Q: The target is a 4'-phosphopantetheinyl transferase domain-containing protein from Pseudonocardiaceae.

Target sequence: MFTRTRIVRVAAGIWVATGPLPRGMRESAAAWRLLRRLLRVVVPSAAADDVVTHPGGKPYLRGHRELGISVSHDRGAVAACVGVDRAVGVDVQVPDGSLERAWAWTVREALVKTTGEGLAGRPWDIDVPPGRGSGTWRSCHWVSLRGRSSIPVSYAYRKEAR

Starting minibinder sequence: MSKSQERYLEKLEKVQEQFDEVFEELRREAGMDKEDEKEVFEFREAIHKAAKKIMRNPYSEKELEKLVKNVIKEFAKLKKKLFKRAKERKRRR

In silico complex, binder last:
């Protein structure tokens, strides 16, 4: 389980934050709070901006449409991701059984969040080789934070800038 | 993955599609406030969690049916709730 908040620049223009669920806070509230904390570091003017959804449910910032955003939470773990001029997705999964299946699912979810397709992207059909730390799928790159996160966390981003 | 698992995952894909259409219509026609947006986002996440459960567990046909029926039931509740709130906001303007 995460014990403290961490913010990491994982690639040029892409940051991932992870952290625990604060006592008494709902997971969703904690995930959005973490995103706003990340935004205060990366683009302070965006940190209080309204979150709106695209058709199909992908969130964006009303006044900063150039910023890709994504949040995730699972059983007391939260994650957030920001991409400058990049569509991004992030997913966190506390293992319930196989650790490798949890890693693979974080990749599948991060990818379909990046595209905004959700289940239309058929995450169950996305091939994620066991133990692989990075890869490509369609127009997206994905990276698993193996060795950097004790709980499975993966992010993805669209290959070309928005 | 079994044929049953695939069939029920496809049902969830359809539920997500209908969900996205309904709430995009609500947003366009009546608007959604911050609390509405939060609830919609979280339910979409719950649909994905159901798909994850189907992928990771050896559920029987009966259990798969119950899981998907519960998702559909909760969708209907959320729809009714948010459309009612939207009507109330409109009257107060």
């Amino acid at each position: 389980m995460f014990t403290r908040t961490r913010i990491v620049r994982v690639a040029a223009g892409i940051w991932v934050a992870t952290g625990p669920l604060p006592r008494g806070m709902r997971e969703s509230a904690a995930a959005w709070r973490l995103l706003r904390r990340l935004l205060r570091v990366v683009v302070p003017s965006a940190a209080a901006d309204d979150v709106v959804t695209h058709p199909g449910g992908k969130p964006y910032l009303r006044g900063h449409r150039e910023l890709g955003i994504s949040v995730s939470h699972d059983r007391g773990a939260v994650a957030a991701c920001v991409g400058v001029d990049r569509a991004v997705g992030v997913d966190v999964q506390v293992p319930d059984g196989s650790l490798e299946r949890a890693w693979a699912w974080t990749v599948r979810e991060a990818l379909v969040k990046t595209t905004g397709e959700g289940l239309a992207g058929r995450p169950w059909d996305i091939d994620v080789p066991p133990g692989r730390g990075s890869g490509t799928w369609r127009s997206c790159h994905w990276v698993s934070l193996r060795g950097r996160s004790s709980i499975p966390v993966s992010y993805a981003y669209r290959k070309e800038a928005r | 993955m079994s044929k049953s698992q695939e069939r029920y995952l496809e049902k969830l894909e359809k539920v997500q599609e209908q969900f996205d259409e309904v709430f995009e219509e609500l947003r366009r026609e009546a608007g959604m406030d911050k609390e509405d947006e939060k609830e919609v986002f979280e339910f979409r996440e719950a649909i994905h969690k159901a798909a994850k459960k189907i992928m990771r567990n050896p559920y029987s046909e009966k259990e798969l049916e119950k899981l998907v029926k519960n998702v559909i039931k909760e969708f209907a509740k959320l729809k009714k709730k948010l459309f009612k709130r939207a009507k109330e906001r409109k009257r107060r303007r």

A: All structures and outcomes here are computed predictions, untested by experiment.

Q: Round one mutates the binder from L to I at position 9 and E to K at 13. In its first helix, L9 rests on the target's W124, while E13 touches the target's L119 and A120 and forms a salt bridge with R122. Should we expect improvement?

A: No, expect a decline. Both keep their packing, but K13 puts a positive charge beside R122, and repulsion probably contributes.

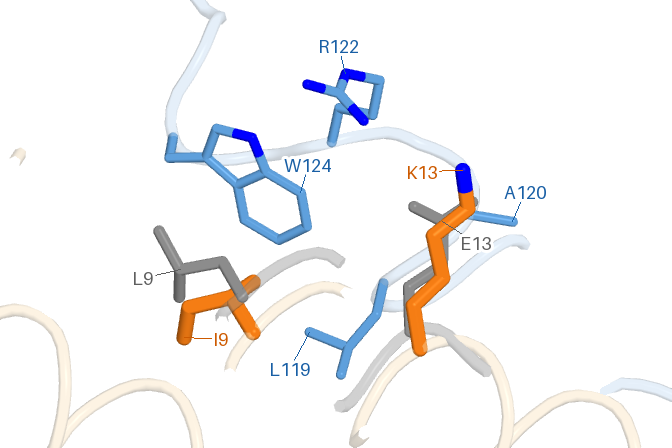
E13K and L9I near the target's L119, A120, R122 and W124, with old side chains gray, new ones orange and target residues blue. The close-ups each come from a single predicted structure, whose polar contacts are dashed; the text goes by what most predictions agree on, which may be fewer bonds.

Q: Is Q to V at 16 with H to V at 48 neutral? Q16 hydrogen-bonds to the target backbone at E117 and L119. H48, in the binder's second helix, bonds to the target's E109 and touches G118 and L119.

A: No, it is predicted to be very detrimental, and no reliable bound structure emerges. Valine's side chain cannot hydrogen-bond, a plausible cause at either position.

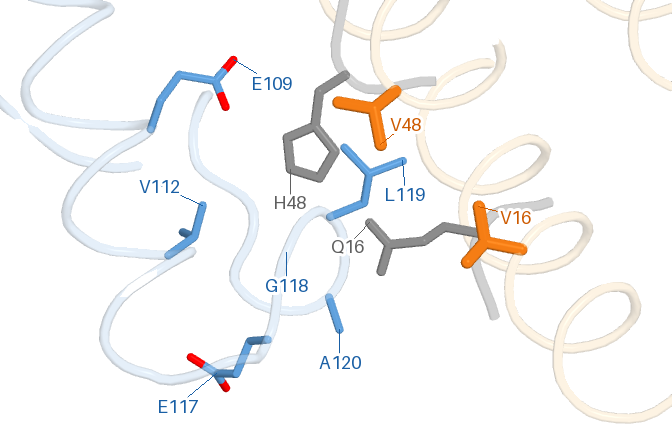
Q16V and H48V around target residues E109, G118 and L119.

Q: Do E to I at 13 and F to D at 41 weaken or strengthen the grip? E13 pairs with the target's R122, and F41 lies against W32, P59 and V71.

A: Neither, the predicted grip is essentially unchanged. I13 packs against L119 and W124, while D41 has no lasting contact. New packing might offset the losses.

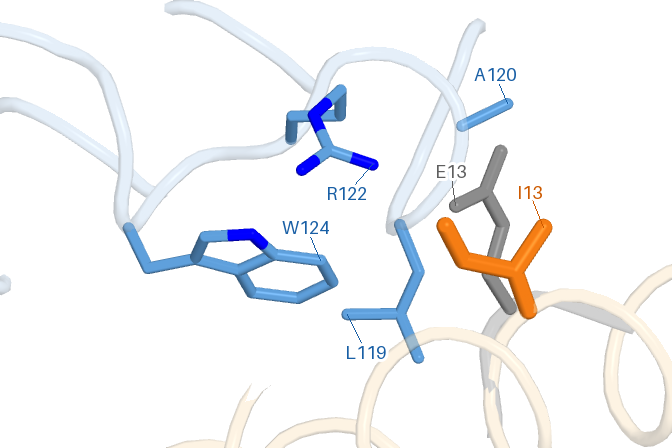
E13I near target residues L119, R122 and W124.

Q: Do D to Y at 20 and R to N at 27 hold the target more firmly than the parent sequence does? D20 touches the target's G56, and R27 hydrogen-bonds to T53.

A: No, much less firmly in the prediction. Y20 covers P55 and G56, but N27 only grazes H54. Tyrosine may crowd this loop, or asparagine may be too short for T53.

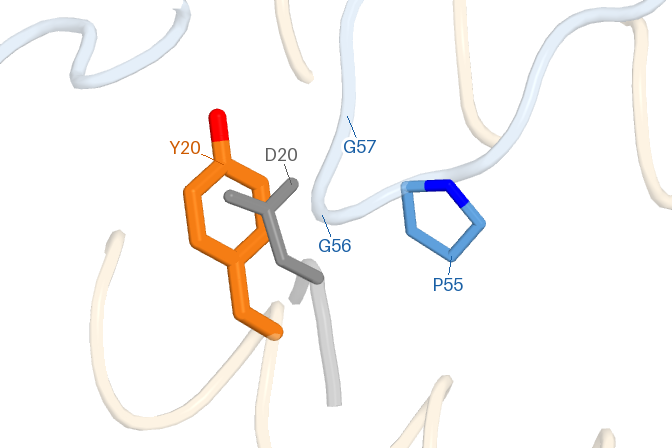
D20Y beside target residues P55 and G56.

Q: Tighter, looser or the same with Q to E at 16 and V to Q at 40? Q16 bonds to the target backbone at E117 and L119, while V40 has no stable partner.

A: Tighter, as modelled, so this becomes the parent sequence. E16 keeps the L119 bond, and Q40 adds one to T53. A longer, polar side chain reaching that strand may explain the gain, though neither mutation appears alone.

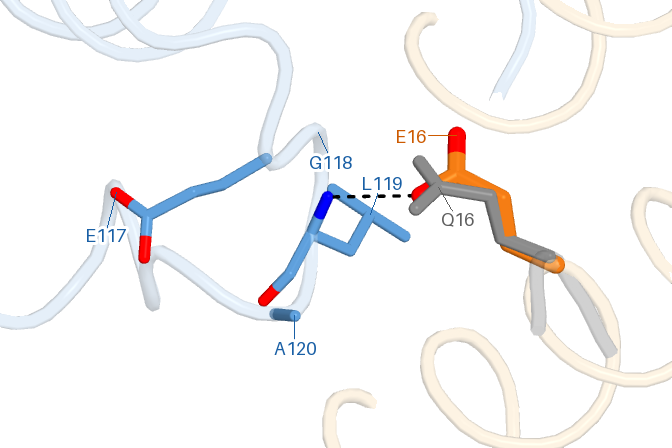
Q16E near target residues E117, G118 and L119.

Q: Should we expect improvement from E to Y at 10 and R to M at 44? E10 pairs with the target's R122, and R44 bonds to the backbone of G56.

A: No, expect a steep decline. Y10 finds no partner, M44 only brushes G56, and the binder's E6 also loses its salt bridge to R122. Losing these polar links together is probably costly.

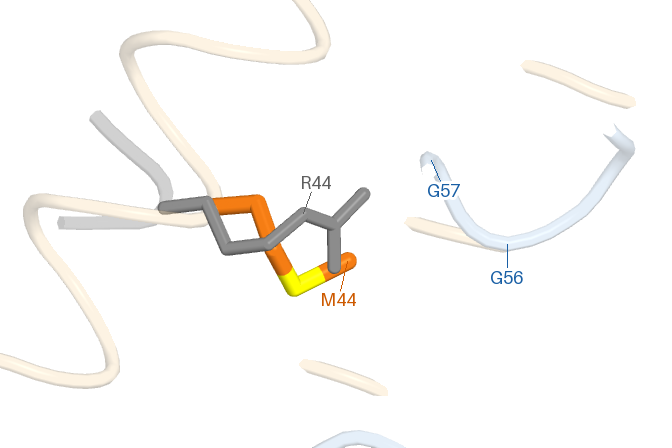
R44M beside target residues G56 and G57.

Q: Is L to V at 9 with D to N at 20 neutral? The originals touch the target's W124 and G56, respectively.

A: No, it is predicted to be detrimental. V9 still meets W124, but N20 hardly reaches G56. Valine may cover the ring less well, or aspartate's charge may matter.

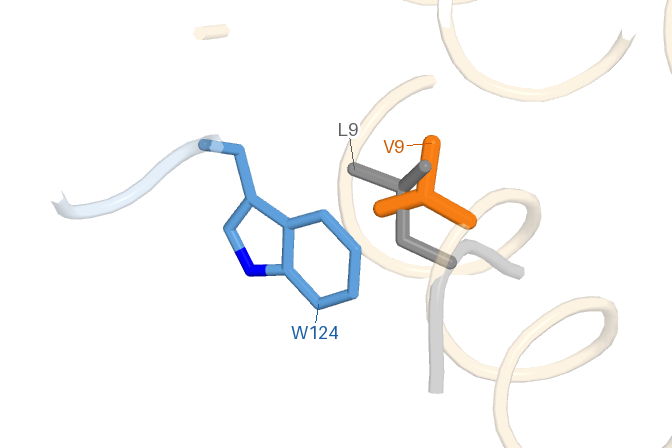
L9V against the target's W124.

Q: What do L to Q at 9 and R to Q at 44 do to the grip? L9 sits on the target's W124, and R44 bonds to G56.

A: They are predicted to weaken it. Both contacts survive, leaving the cause unclear, though polar glutamine may suit tryptophan less than leucine does.

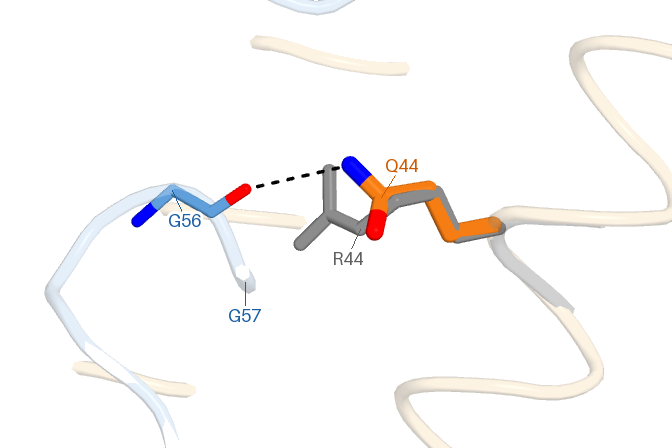
R44Q beside target residues G56 and G57.

Q: Is the target held more firmly with E to H at 45 and N to K at 70? E45 now only skims the target's H73 and K113. N70, in the binder's third helix, has no steady contact.

A: Yes, firmer binding is predicted, and both mutations enter the parent sequence. H45 packs against H73 and bonds to its backbone. K70 stays off the interface, making histidine the likelier contributor.

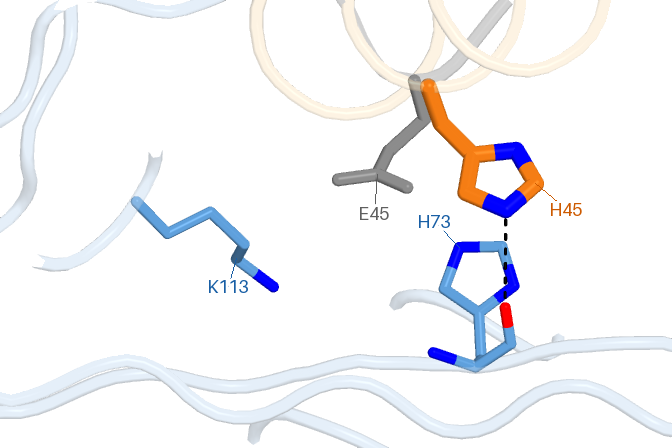
E45H near target residues H73 and K113.

Q: What is the verdict on L to I at 9 with H to R at 48? L9 meets the target's W124, while H48 bonds to E109 and lies against G118 and L119.

A: Far looser in the prediction, with no dependable placement of the binder. The first round kept a bound structure with I9, so suspicion falls on R48. Its charge complements E109, but the site may need histidine's compact ring.

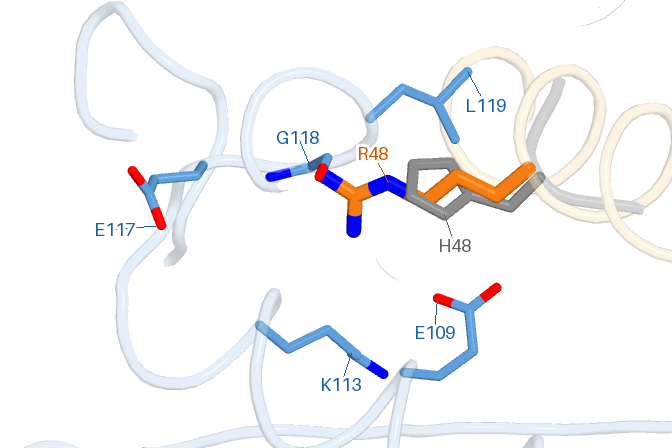
H48R among target residues E109, K113 and L119.

Q: Would L to S at 12 and R to S at 56 improve the binder? L12 grazes the target's L119, and the binder's R56 rests on D96.

A: No, expect a large decline. S12 still grazes L119, and S56 touches R101 and bonds to W105, but the binder's E6 and E10 both lose R122. Removing leucine's bulk might unsettle the first helix.

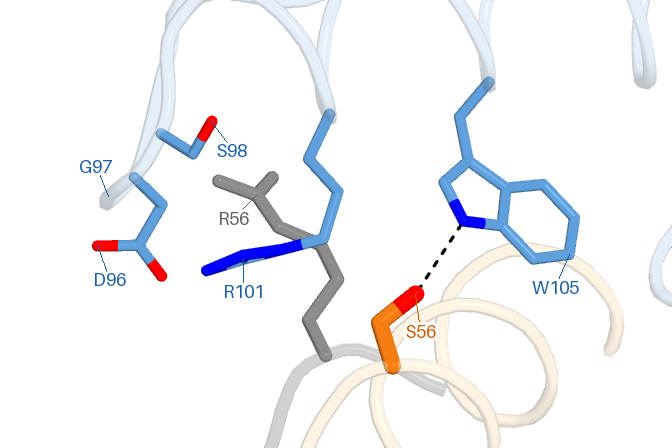
R56S near target residues D96, R101 and W105.

Q: Is R to K at 27 with K to N at 52 neutral? R27 bonds to the target's T53, while K52 bonds to Q93 and touches W105.

A: Yes, it is predicted to be neutral. The replacements keep those partners, probably because both can still donate hydrogen bonds. The parent sequence stays.

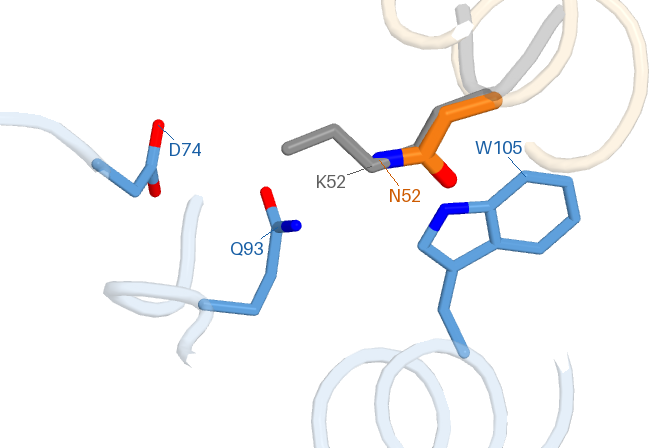
K52N near target residues D74, Q93 and W105.

Q: Do F to M at 23 and E to Q at 37 weaken or strengthen the grip? F23 has no regular target contact, and E37 only brushes the target's V51, V52 and T53.

A: They strengthen it in the prediction, and both carry forward. Q37 bonds to the backbone of V51 and packs against V52 and T53, while the binder's F41 shifts toward T53 and P59. Glutamine can donate a hydrogen bond where glutamate cannot, a plausible benefit, though M23 could help indirectly without touching the target.

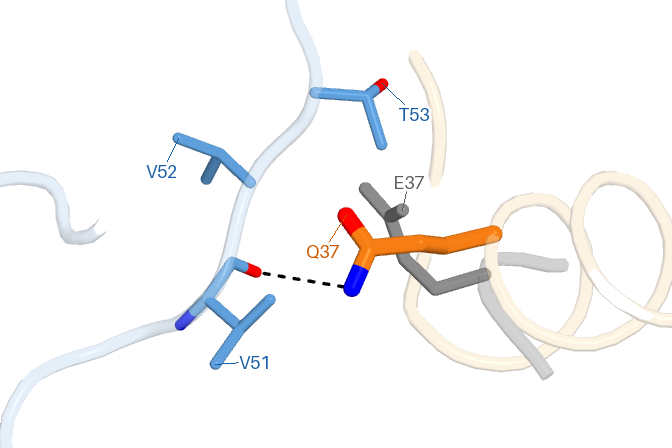
E37Q along target residues V51, V52 and T53.

Q: Do Q to F at 37 and R to L at 44 bind more firmly than the parent sequence? The current residues bond to the target backbone at V51 and G56.

A: No, binding is predicted to be far weaker. Both replacements make only glancing contact and lose those bonds. Exposed backbone here seems poorly served by hydrophobic side chains.

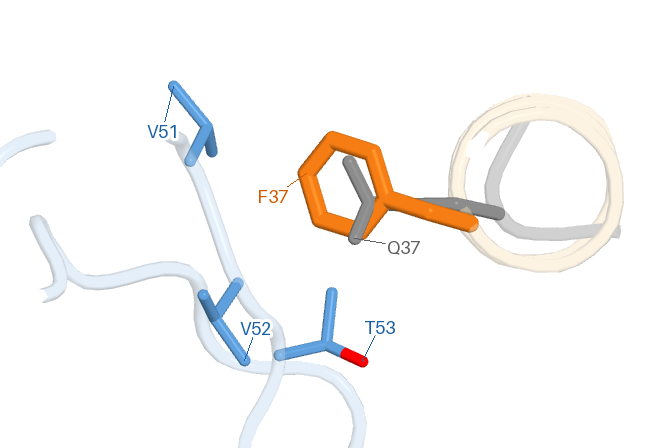
Q37F beside target residues V51, V52 and T53.

Q: Tighter, looser or the same with E to Q at 13 and R to N at 44? E13 pairs with the target's R122, and R44 bonds to G56.

A: About the same, as modelled, so neither is kept. Q13 retains its packing on L119 and A120 without the salt bridge, and N44 just skims G56 and G57. Neither lost link appears essential.

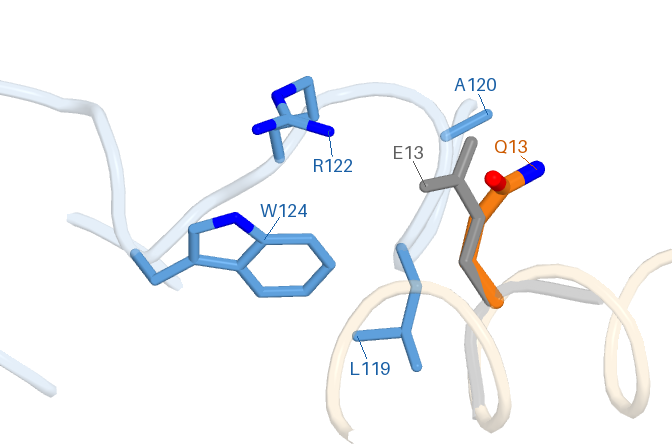
E13Q near target residues L119, A120 and R122.

Q: Should E to Q at 24 and F to V at 41 help? E24 touches the target's P55, and F41 packs against W32, T53 and P59.

A: No, expect a decline. Q24 keeps its contact, but V41 scarcely reaches the target, and the binder's Q37 loses its V51 bond. The missing ring may matter, although an earlier parent sequence tolerated D41 alongside I13.

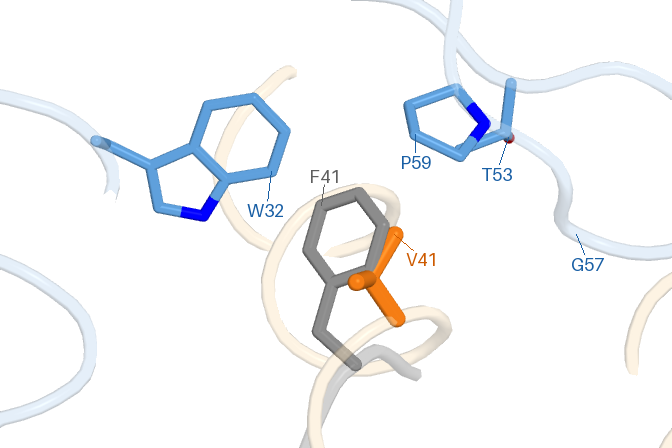
F41V near target residues W32, T53 and P59.

Q: Is M to L at 1 with K to E at 11 neutral? M1, in the binder's opening loop, touches the target's W124, while K11 has no consistent partner.

A: Yes, neutral in the prediction, leaving the parent sequence unchanged. L1 appears to supply similar hydrophobic contact with W124, and E11 stays off the interface.

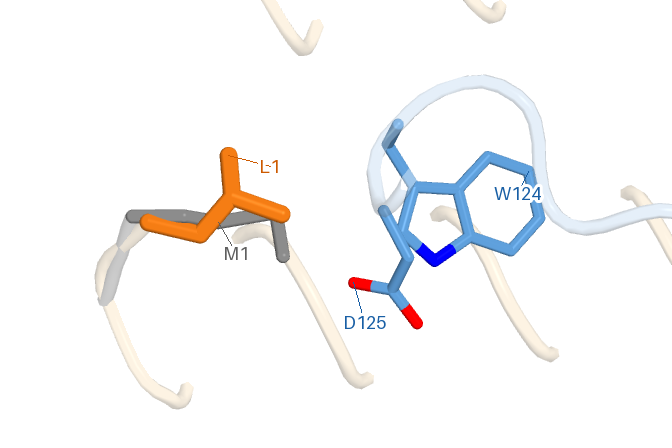
M1L near target residues W124 and D125.

Q: Which design is best overall?

A: The one combining Q to E at 16, F to M at 23, E to Q at 37, V to Q at 40, E to H at 45 and N to K at 70. It is predicted to bind far better than the start, with a confidently modelled interface.

Final sequence: MSKSQERYLEKLEKVEEQFDEVMEELRREAGMDKEDQKEQFEFRHAIHKAAKKIMRNPYSEKELEKLVKKVIKEFAKLKKKLFKRAKERKRRR

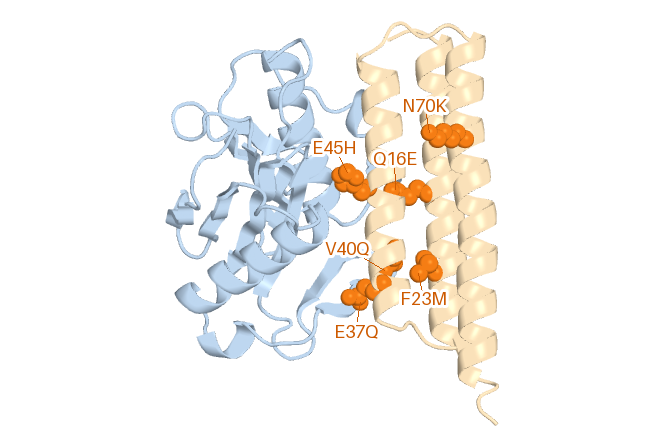
The final complex, with the target pale blue, the binder pale orange and side chains that differ from the start as orange spheres.

Q: What does this target want from a binder?

A: Mutations came in pairs, so individual preferences are inferences. The predictions favor hydrogen-bonding side chains at binder positions 27, 37 and 40, along the target's V51 to T53 strand. They favor histidine at 45 against the target's H73, histidine at 48 against E109, and glutamate at 16 beside L119.

Hydrophobic packing comes from the binder's M1, L9 and M55 on the target's W124, and from F41 near W32 and P59. Acidic residues at binder positions 6 and 10 suit the target's R122, while 13 also tolerates uncharged side chains.

The predictions argue against positive charge at 13, hydrophobic replacements at 37 or 44, serines at 12 and 56 together, and replacing L9, D20 or especially H48.